# Mutating a minibinder against RsfS

The target is the ribosomal silencing factor RsfS from Acidobacteriota.

Target sequence: MQTENQLSEAIEAALDKKAQDAVVVELGDICSFTNYFLICTGTSTRHNQTIADHIQETLKKQGVRPLHIEGHTEGEWILLDYVDFVVHIFSARAREFYDLERLWRAGKRHDARDLIGQRVP

Starting minibinder sequence: MGEEQPLVLPLGKFELRMVNRARRRMARAGVKNEAAKRRLASIATQLEETIEEIRRSDGSENERFAERLFDLWDDAWEAVEEAANQ

Here is the predicted structure of the unmutated complex.
Amino acid sequence: MQTENQLSEAIEAALDKKAQDAVVVELGDICSFTNYFLICTGTSTRHNQTIADHIQETLKKQGVRPLHIEGHTEGEWILLDYVDFVVHIFSARAREFYDLERLWRAGKRHDARDLIGQRVP
Amino acid sequence: MGEEQPLVLPLGKFELRMVNRARRRMARAGVKNEAAKRRLASIATQLEETIEEIRRSDGSENERFAERLFDLWDDAWEAVEEAANQ
Repeated sequence: MQTENQLSEAIEAALDKKAQDAVVVELGDICSFTNYFLICTGTSTRHNQTIADHIQETLKKQGVRPLHIEGHTEGEWILLDYVDFVVHIFSARAREFYDLERLWRAGKRHDARDLIGQRVP
Repeated sequence: MGEEQPLVLPLGKFELRMVNRARRRMARAGVKNEAAKRRLASIATQLEETIEEIRRSDGSENERFAERLFDLWDDAWEAVEEAANQ
């Protein structure tokens, strides 16, 4: 399964659970960290956990598992590291605290809704 | 309006994970830019030290820690870009 297809499924899973303000940052071919960030916001720590669980369930059906999960127990900032993309699920409090504009300025930003149901540009 | 309770966040762990991934990828690819590699190693050490400081703290200094982490993250971006351009 291609990275872009996995990312599209992760976006769909997040939106199925009503994730807000979902953005994809494309980091380009030269970045050694990862290829994409998927960044979104839930309305509570429980909601964040639900989003994270649904993403994991959806990708697991395709044989895709995260390399690492951070922050799930507390739920304010959950990371799902899929190697070629990293999912960030924030509460509003945590998103305000963490400066997401730096991540967005570093790469090409896409509204995540533009990437579902369509081929990645 | 400030927050009533300290946020419990995995501060620094994302940054350290990404920096160490970049270091491993540079090693595997045989990247020759030694200055960039040393810069990332120094950043990784500083991230590890900061994470340990955070673990010992009571949350009252989290804003100061976050600013340090953002600075280290920006430095890591610069080092990776520098290595890619060389």

All structures and binding effects described here are computed predictions, not experimental measurements.

## p.Leu7Lys

The starting design is the first template, the sequence on which mutants are built and against which they are judged. With p.Leu7Lys, the predicted effect is strongly negative, so the template stays.

Leu7, in the binder's first helix, rests against target Glu76, Arg93 and Phe97. Lysine finds no lasting partner, and binder Gln5, Leu9 and Lys13 each lose an interaction too. A charge in place of this nonpolar side chain seems to unsettle the whole stretch.

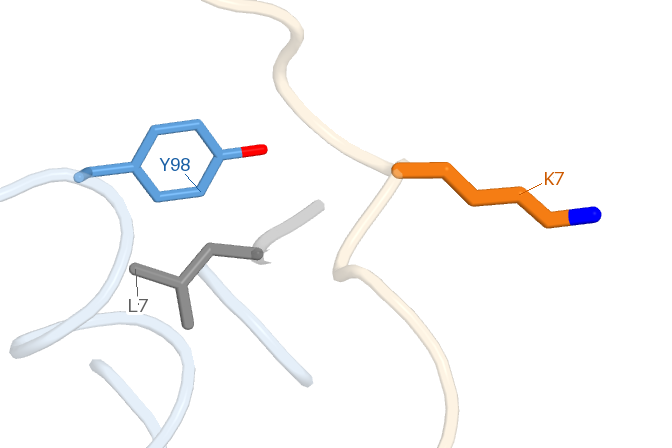
The p.Leu7Lys site near target Tyr98, with the old binder overlaid on the new pose, the old side chain gray, the new one orange and the target blue. In every panel, a dashed line is a polar contact in that particular model; the description keeps to bonds found in a majority of the models.

## p.Phe14Arg

Further along the first helix, p.Phe14Arg has a negative predicted effect and is dropped.

The binder's phenylalanine sits among target Phe37, Trp77, Leu79, Val86 and His88. Arginine retains Trp77 and Leu79, adding a hydrogen bond to the Trp77 backbone and a salt bridge to target Glu70, but loses the rest. The polar bonds apparently cannot repay the lost hydrophobic packing.

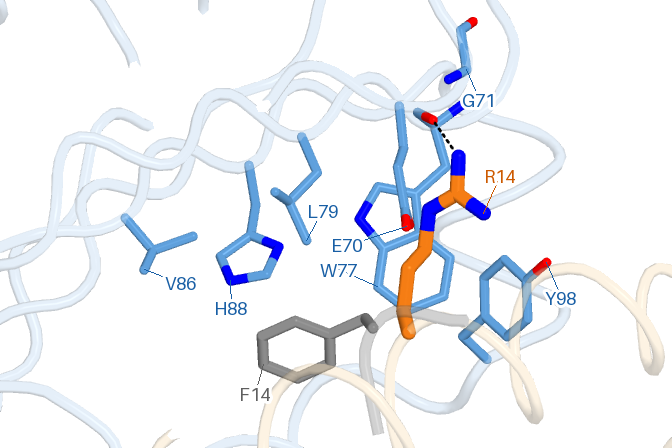
The p.Phe14Arg site with target Glu70, Trp77, Leu79, Val86 and His88.

## p.Met18Tyr and p.Val80Trp

This mutant combines p.Met18Tyr in the first helix with p.Val80Trp in the third. The predicted effect is negative, and neither is kept.

Tyrosine preserves methionine's contacts with target Phe33 and Val86 and reaches target Phe37, which binder Phe14 loses. Tryptophan gives up valine's contact with target Phe33 and hydrogen-bonds to neighboring Ser32. The larger rings may disturb existing packing, though either mutation could be responsible.

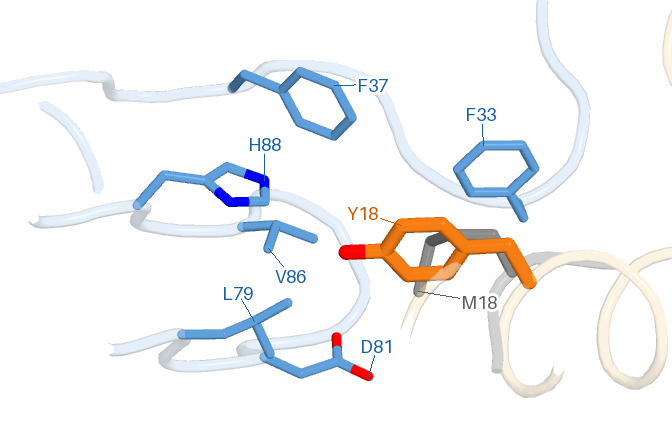
The p.Met18Tyr site with target Phe33, Phe37 and Val86.

## p.Arg21Lys and p.Ala84Glu

Together, p.Arg21Lys and p.Ala84Glu have a negative predicted effect, leaving the template unchanged.

In the first helix, lysine reproduces arginine's salt bridge to target Asp81 and hydrogen bond to the Val83 backbone. Near the binder's C-terminus, glutamate keeps alanine's contact with target Ile30, adds Cys31 and hydrogen-bonds to Ser32. With nothing visibly lost, the contacts do not explain the result.

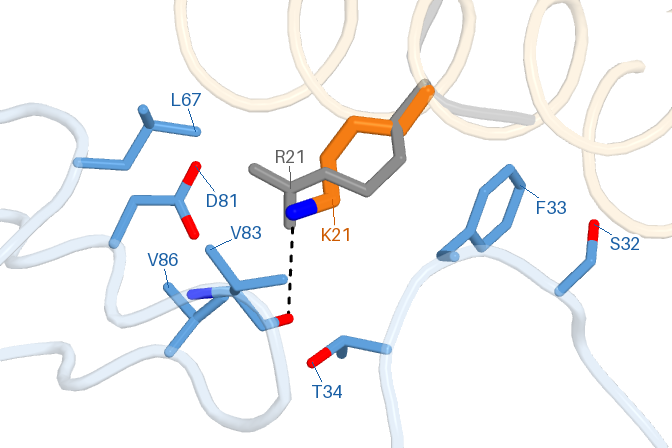
The p.Arg21Lys site with target Phe33, Asp81 and Val83.

## p.Phe70Leu

For p.Phe70Leu in the third helix, the predicted effect is positive, and this mutant becomes the template.

Like phenylalanine, leucine lies against target Tyr98, Asp99 and Arg102, but it also reaches Leu103, and its backbone hydrogen-bonds to Arg102. Binder Asp71 gains a salt bridge to that arginine, and binder Trp73 a hydrogen bond to the target's Leu103 backbone. The smaller hydrophobic side chain probably lets the helix settle more snugly.

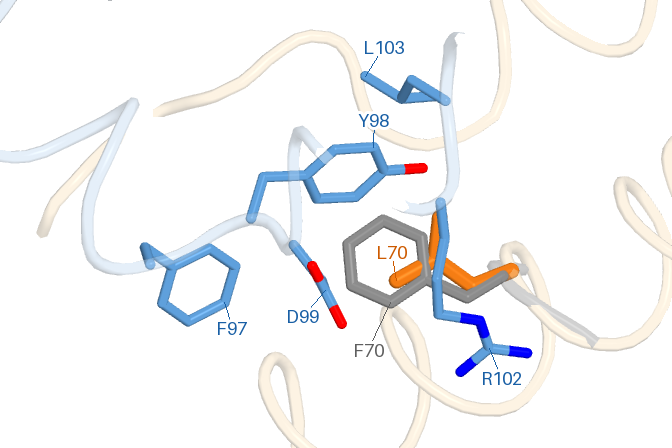
The p.Phe70Leu site with target Tyr98, Asp99, Arg102 and Leu103.

## p.Glu3Ile and p.Pro6Lys

Near the binder's N-terminus, p.Glu3Ile and p.Pro6Lys arrive together. Their predicted effect is positive, and both join the template.

Glutamate has no stable partner, whereas isoleucine meets target Glu76, Arg93 and Ala94. Proline only grazes target Arg93, while lysine forms a salt bridge with target Glu74. Binder Leu7 and Leu11 also gain contact with target Trp77. The benefit could come from either mutation or from this wider rearrangement.

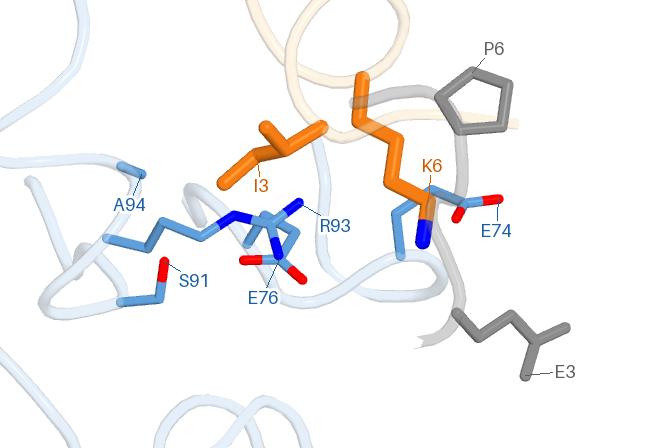
The p.Glu3Ile and p.Pro6Lys sites with target Glu74, Glu76, Arg93 and Ala94, with the old binder overlaid on the new pose.

## p.Arg17Tyr and p.Ala66Asn

Pairing p.Arg17Tyr with p.Ala66Asn gives a strongly negative predicted effect, and both are discarded.

Arg17, in the binder's first helix, hydrogen-bonds to target His68 and forms a salt bridge with Asp81. Tyrosine touches both and hydrogen-bonds to the aspartate, but cannot balance its charge. In the third helix, asparagine loses alanine's contact with target Tyr98 and merely brushes Phe97. Either loss could matter.

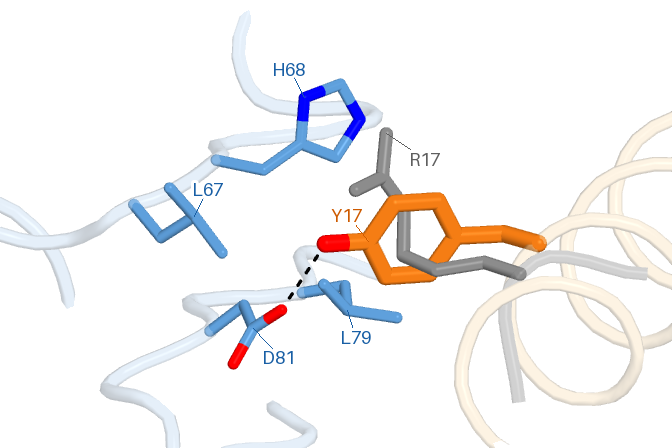
The p.Arg17Tyr site with target Leu67, His68, Leu79 and Asp81.

## p.Glu15Ala

The predicted effect of p.Glu15Ala is essentially neutral, so the template keeps glutamate.

In the template, this first-helix residue only skims target Leu103, and alanine makes no persistent contact. There seems to be little to lose by trimming the side chain.

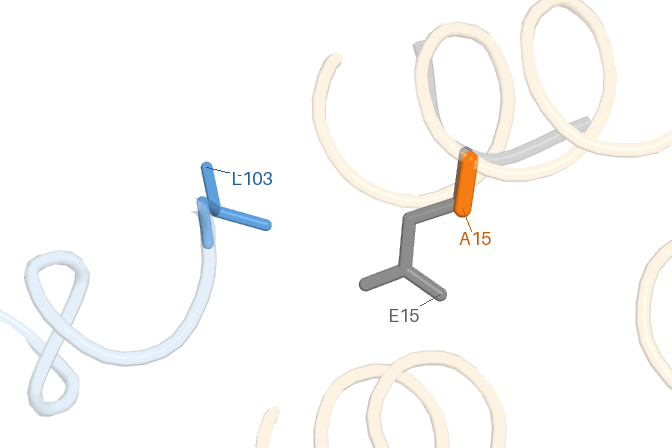
The p.Glu15Ala site with target Leu103.

## p.Pro10Gln

Introducing p.Pro10Gln into the first helix has a positive predicted effect, giving a new template.

Proline simply leans on target Trp77. Glutamine keeps that contact, hydrogen-bonds to the same residue's backbone and reaches target Glu70, while binder Glu4 gains a hydrogen bond to target Tyr98. An amide suits the exposed backbone of a strand, which may explain the gain. Removing proline could also ease strain in the helix.

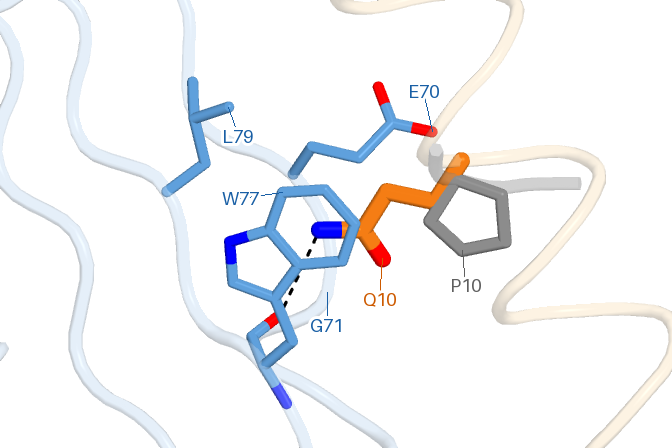
The p.Pro10Gln site with target Glu70, Gly71, Trp77 and Leu79.

## p.Ile3Ala

With p.Ile3Ala, the predicted effect is about neutral, and isoleucine stays.

Binder Ile3 now lies against target Glu74 and Glu76, whereas alanine makes only glancing contact with target Arg93. Losing that packing at no clear cost suggests that this end of the helix contributes little in the current template.

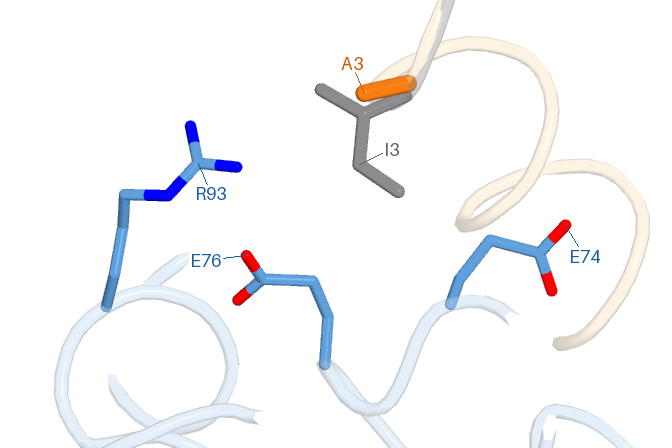
The p.Ile3Ala site with target Glu74, Glu76 and Arg93.

## p.Lys6Leu

The mutation p.Lys6Leu leaves predicted binding roughly unchanged and is not adopted.

Leucine still touches target Glu74 but cannot form lysine's salt bridge with it. That charge pair therefore looks dispensable, as salt bridges often are when water competes for both partners.

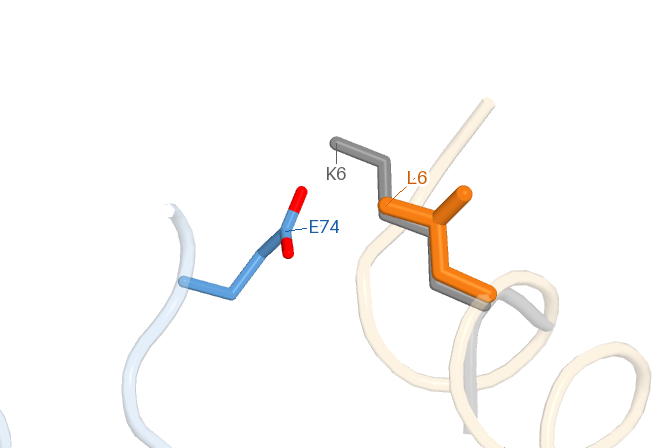
The p.Lys6Leu site with target Glu74.

## p.Leu11Trp

For p.Leu11Trp in the first helix, the predicted effect is negative, so leucine remains.

Binder Leu11 nestles among target Trp77, Leu100 and Leu103. Tryptophan keeps these partners and adds target Tyr98, but binder Glu4 and Val8 both lose interactions with that tyrosine. The bulky ring may win its new contact at its neighbors' expense.

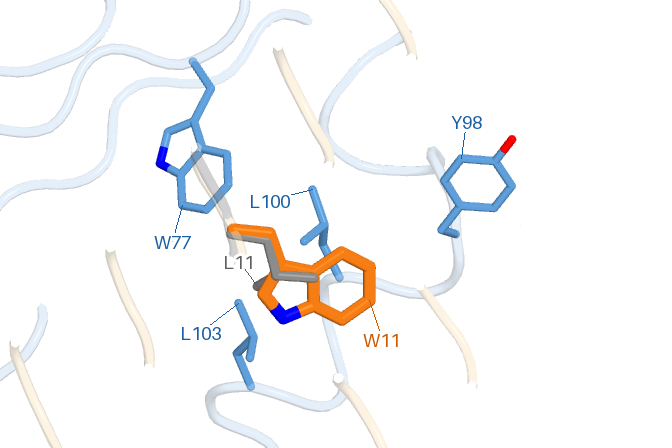
The p.Leu11Trp site with target Trp77, Tyr98, Leu100 and Leu103.

## p.Arg17Glu and p.Leu70Lys

A mutant carrying p.Arg17Glu and p.Leu70Lys shows a negative predicted effect and is set aside.

Glutamate replaces arginine's salt bridge with a negative charge beside target Asp81. Lysine hydrogen-bonds to the target's Tyr98 backbone, but loses leucine's packing against Asp99 and Leu103 and brings a positive charge close to Arg102. Repulsion is plausible at both sites, though their shares cannot be separated.

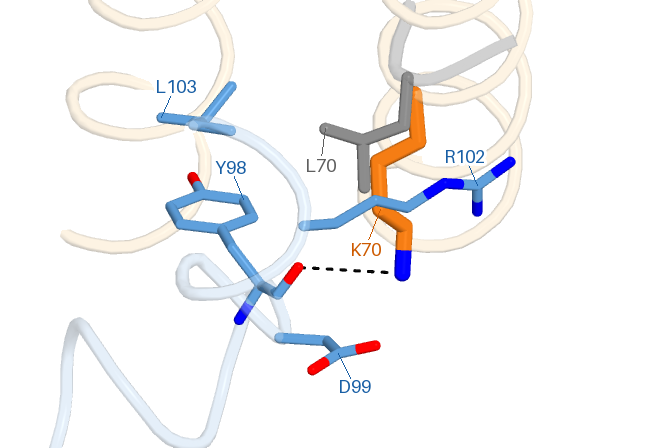
The p.Leu70Lys site with target Tyr98, Asp99, Arg102 and Leu103.

## p.Arg17Pro and p.Glu63Leu

When p.Arg17Pro accompanies p.Glu63Leu, the predicted effect is negative, and the template stands.

Proline loses arginine's interactions with target His68 and Asp81, and it may distort the first helix. In the third helix, leucine touches target Tyr98 just as glutamate does. The contacts make proline the likelier cause, but this mutant does not isolate it.

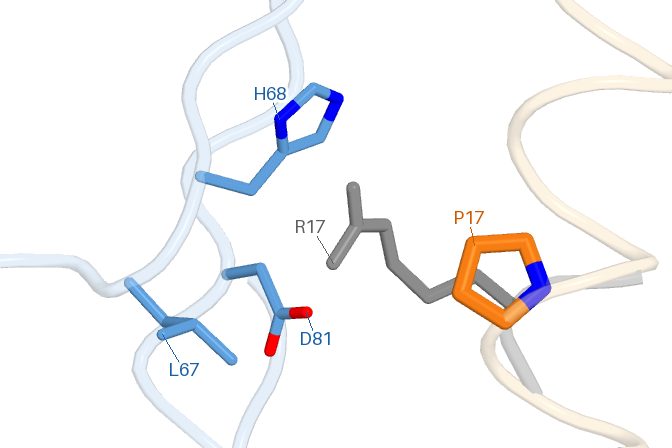
The p.Arg17Pro site with target Leu67, His68 and Asp81.

## p.Thr50Ile

In the second helix, p.Thr50Ile has no appreciable predicted effect and is not carried forward.

Neither threonine nor isoleucine makes sustained contact with the target, so exchanging a polar side chain for a nonpolar one here probably matters little to the interface.

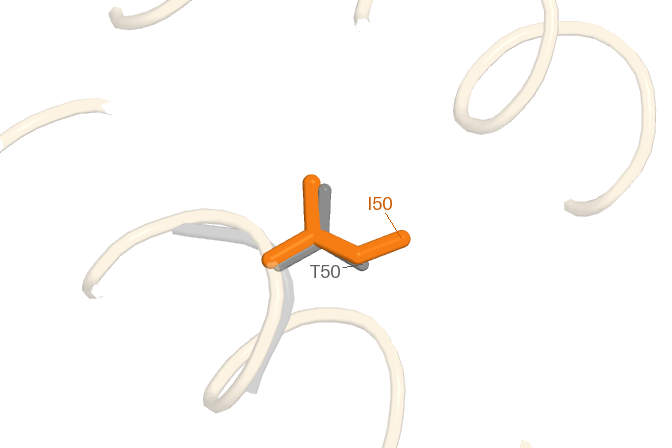
The p.Thr50Ile site, with no target residue near enough to draw.

## p.Glu4Lys and p.Ala84Ile

At opposite ends of the binder, p.Glu4Lys and p.Ala84Ile have a roughly neutral predicted effect together. Neither enters the template.

Lysine keeps glutamate's contact with target Phe97 and hydrogen-bonds to Tyr98 through its own backbone. Isoleucine reaches target Cys31, where the template's alanine has no steady partner. Both ends appear tolerant, although opposing effects could be canceling.

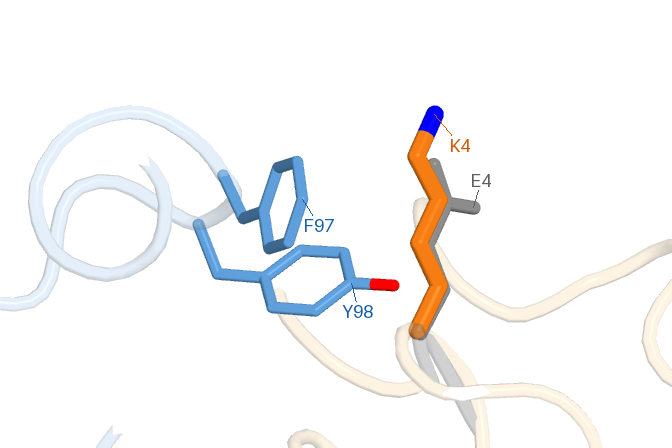
The p.Glu4Lys site with target Phe97 and Tyr98.

## p.Leu11Phe and p.Asn62Ile

Combining p.Leu11Phe with p.Asn62Ile produces a negative predicted effect, so neither is retained.

Phenylalanine trades leucine's contact with target Leu100 for Tyr98, while isoleucine, in the third helix, meets target Phe97 instead of asparagine's partner Tyr98. Binder Glu4 loses its hydrogen bond to that tyrosine, and binder Leu70 loses target Asp99 and Leu103. The resemblance to p.Leu11Trp suggests that rings fit poorly at position 11, though p.Asn62Ile may contribute.

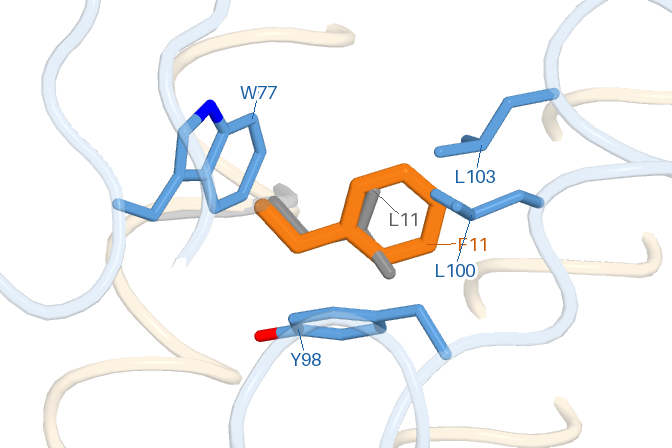
The p.Leu11Phe site with target Trp77, Tyr98, Leu100 and Leu103.

## p.Trp77Val

The predicted effect of p.Trp77Val, in the binder's third helix, is about neutral. The template keeps tryptophan.

The binder's ring spreads across target Leu27, Phe33, Ala106 and Gly107, whereas valine touches only target Ile30. The contacts do not explain why so much packing can be given up so cheaply.

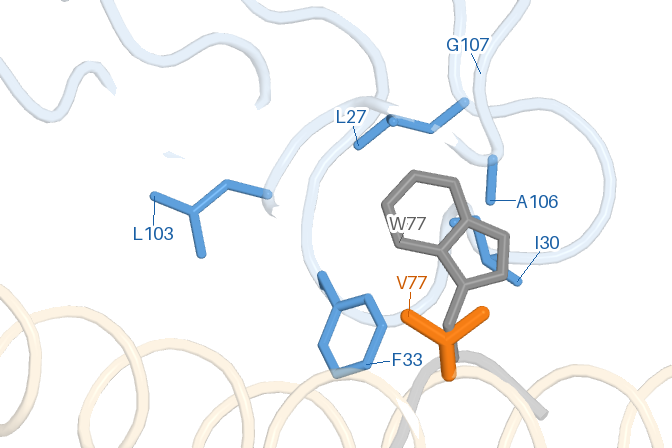
The binder's p.Trp77Val site with target Leu27, Ile30, Phe33, Ala106 and Gly107.

## p.Arg17Tyr

On its own, p.Arg17Tyr has a negative predicted effect, and arginine stays.

Tyrosine again touches target His68 and hydrogen-bonds to Asp81, but lacks arginine's salt bridge and its hydrogen bond to the histidine. Binder Arg21 also loses packing against target Phe33 and Val83. This mutant isolates a cost at position 17, and loss of the charge pair is an explanation that fits the glutamate and proline mutants too.

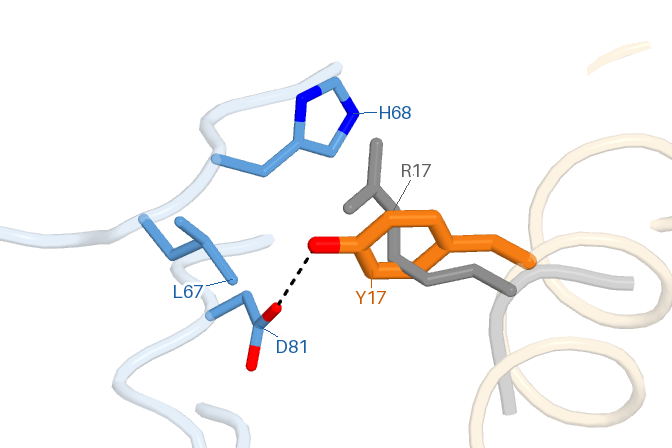
The p.Arg17Tyr site with target Leu67, His68 and Asp81.

## The design with p.Glu3Ile, p.Pro6Lys, p.Pro10Gln and p.Phe70Leu

The best design carries these four mutations. Their combined predicted effect relative to the start is strongly positive, and the interface is modelled with confidence.

Final sequence: MGIEQKLVLQLGKFELRMVNRARRRMARAGVKNEAAKRRLASIATQLEETIEEIRRSDGSENERFAERLLDLWDDAWEAVEEAANQ

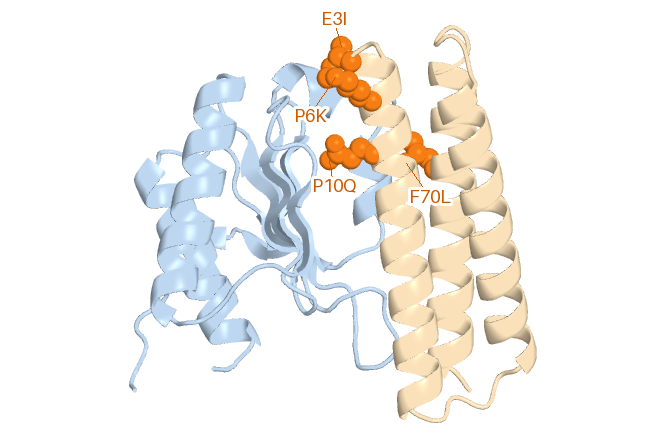
The whole final complex, with the target pale blue, the binder pale orange and side chains that differ from the start as orange spheres.

## What RsfS wants from a binder

The predictions favor a first helix with well-fitted hydrophobic side chains: Leu7 against target Trp77 and Phe97, Leu11 against target Trp77, Leu100 and Leu103, and Phe14 against target Phe37, Leu79 and His88. Beside these, they favor glutamine at binder position 10, bonding to the target's Trp77 backbone, and arginine at 17, engaging target His68 and Asp81. Binder Met18, Arg21 and Val80 gather around target Phe33 and look worth keeping, although the evidence comes only from paired mutations.

On the third helix, the predictions prefer leucine to phenylalanine at position 70, with nearby acidic residues pairing with target Arg102. Binder positions 3, 6, 15, 50 and 77 each tolerate the single substitution tried.

The changes to avoid, by these predictions, are charges at hydrophobic positions 7 and 14 and probably 70, aromatic bulk at 11, and loss of the positive charge facing target Asp81.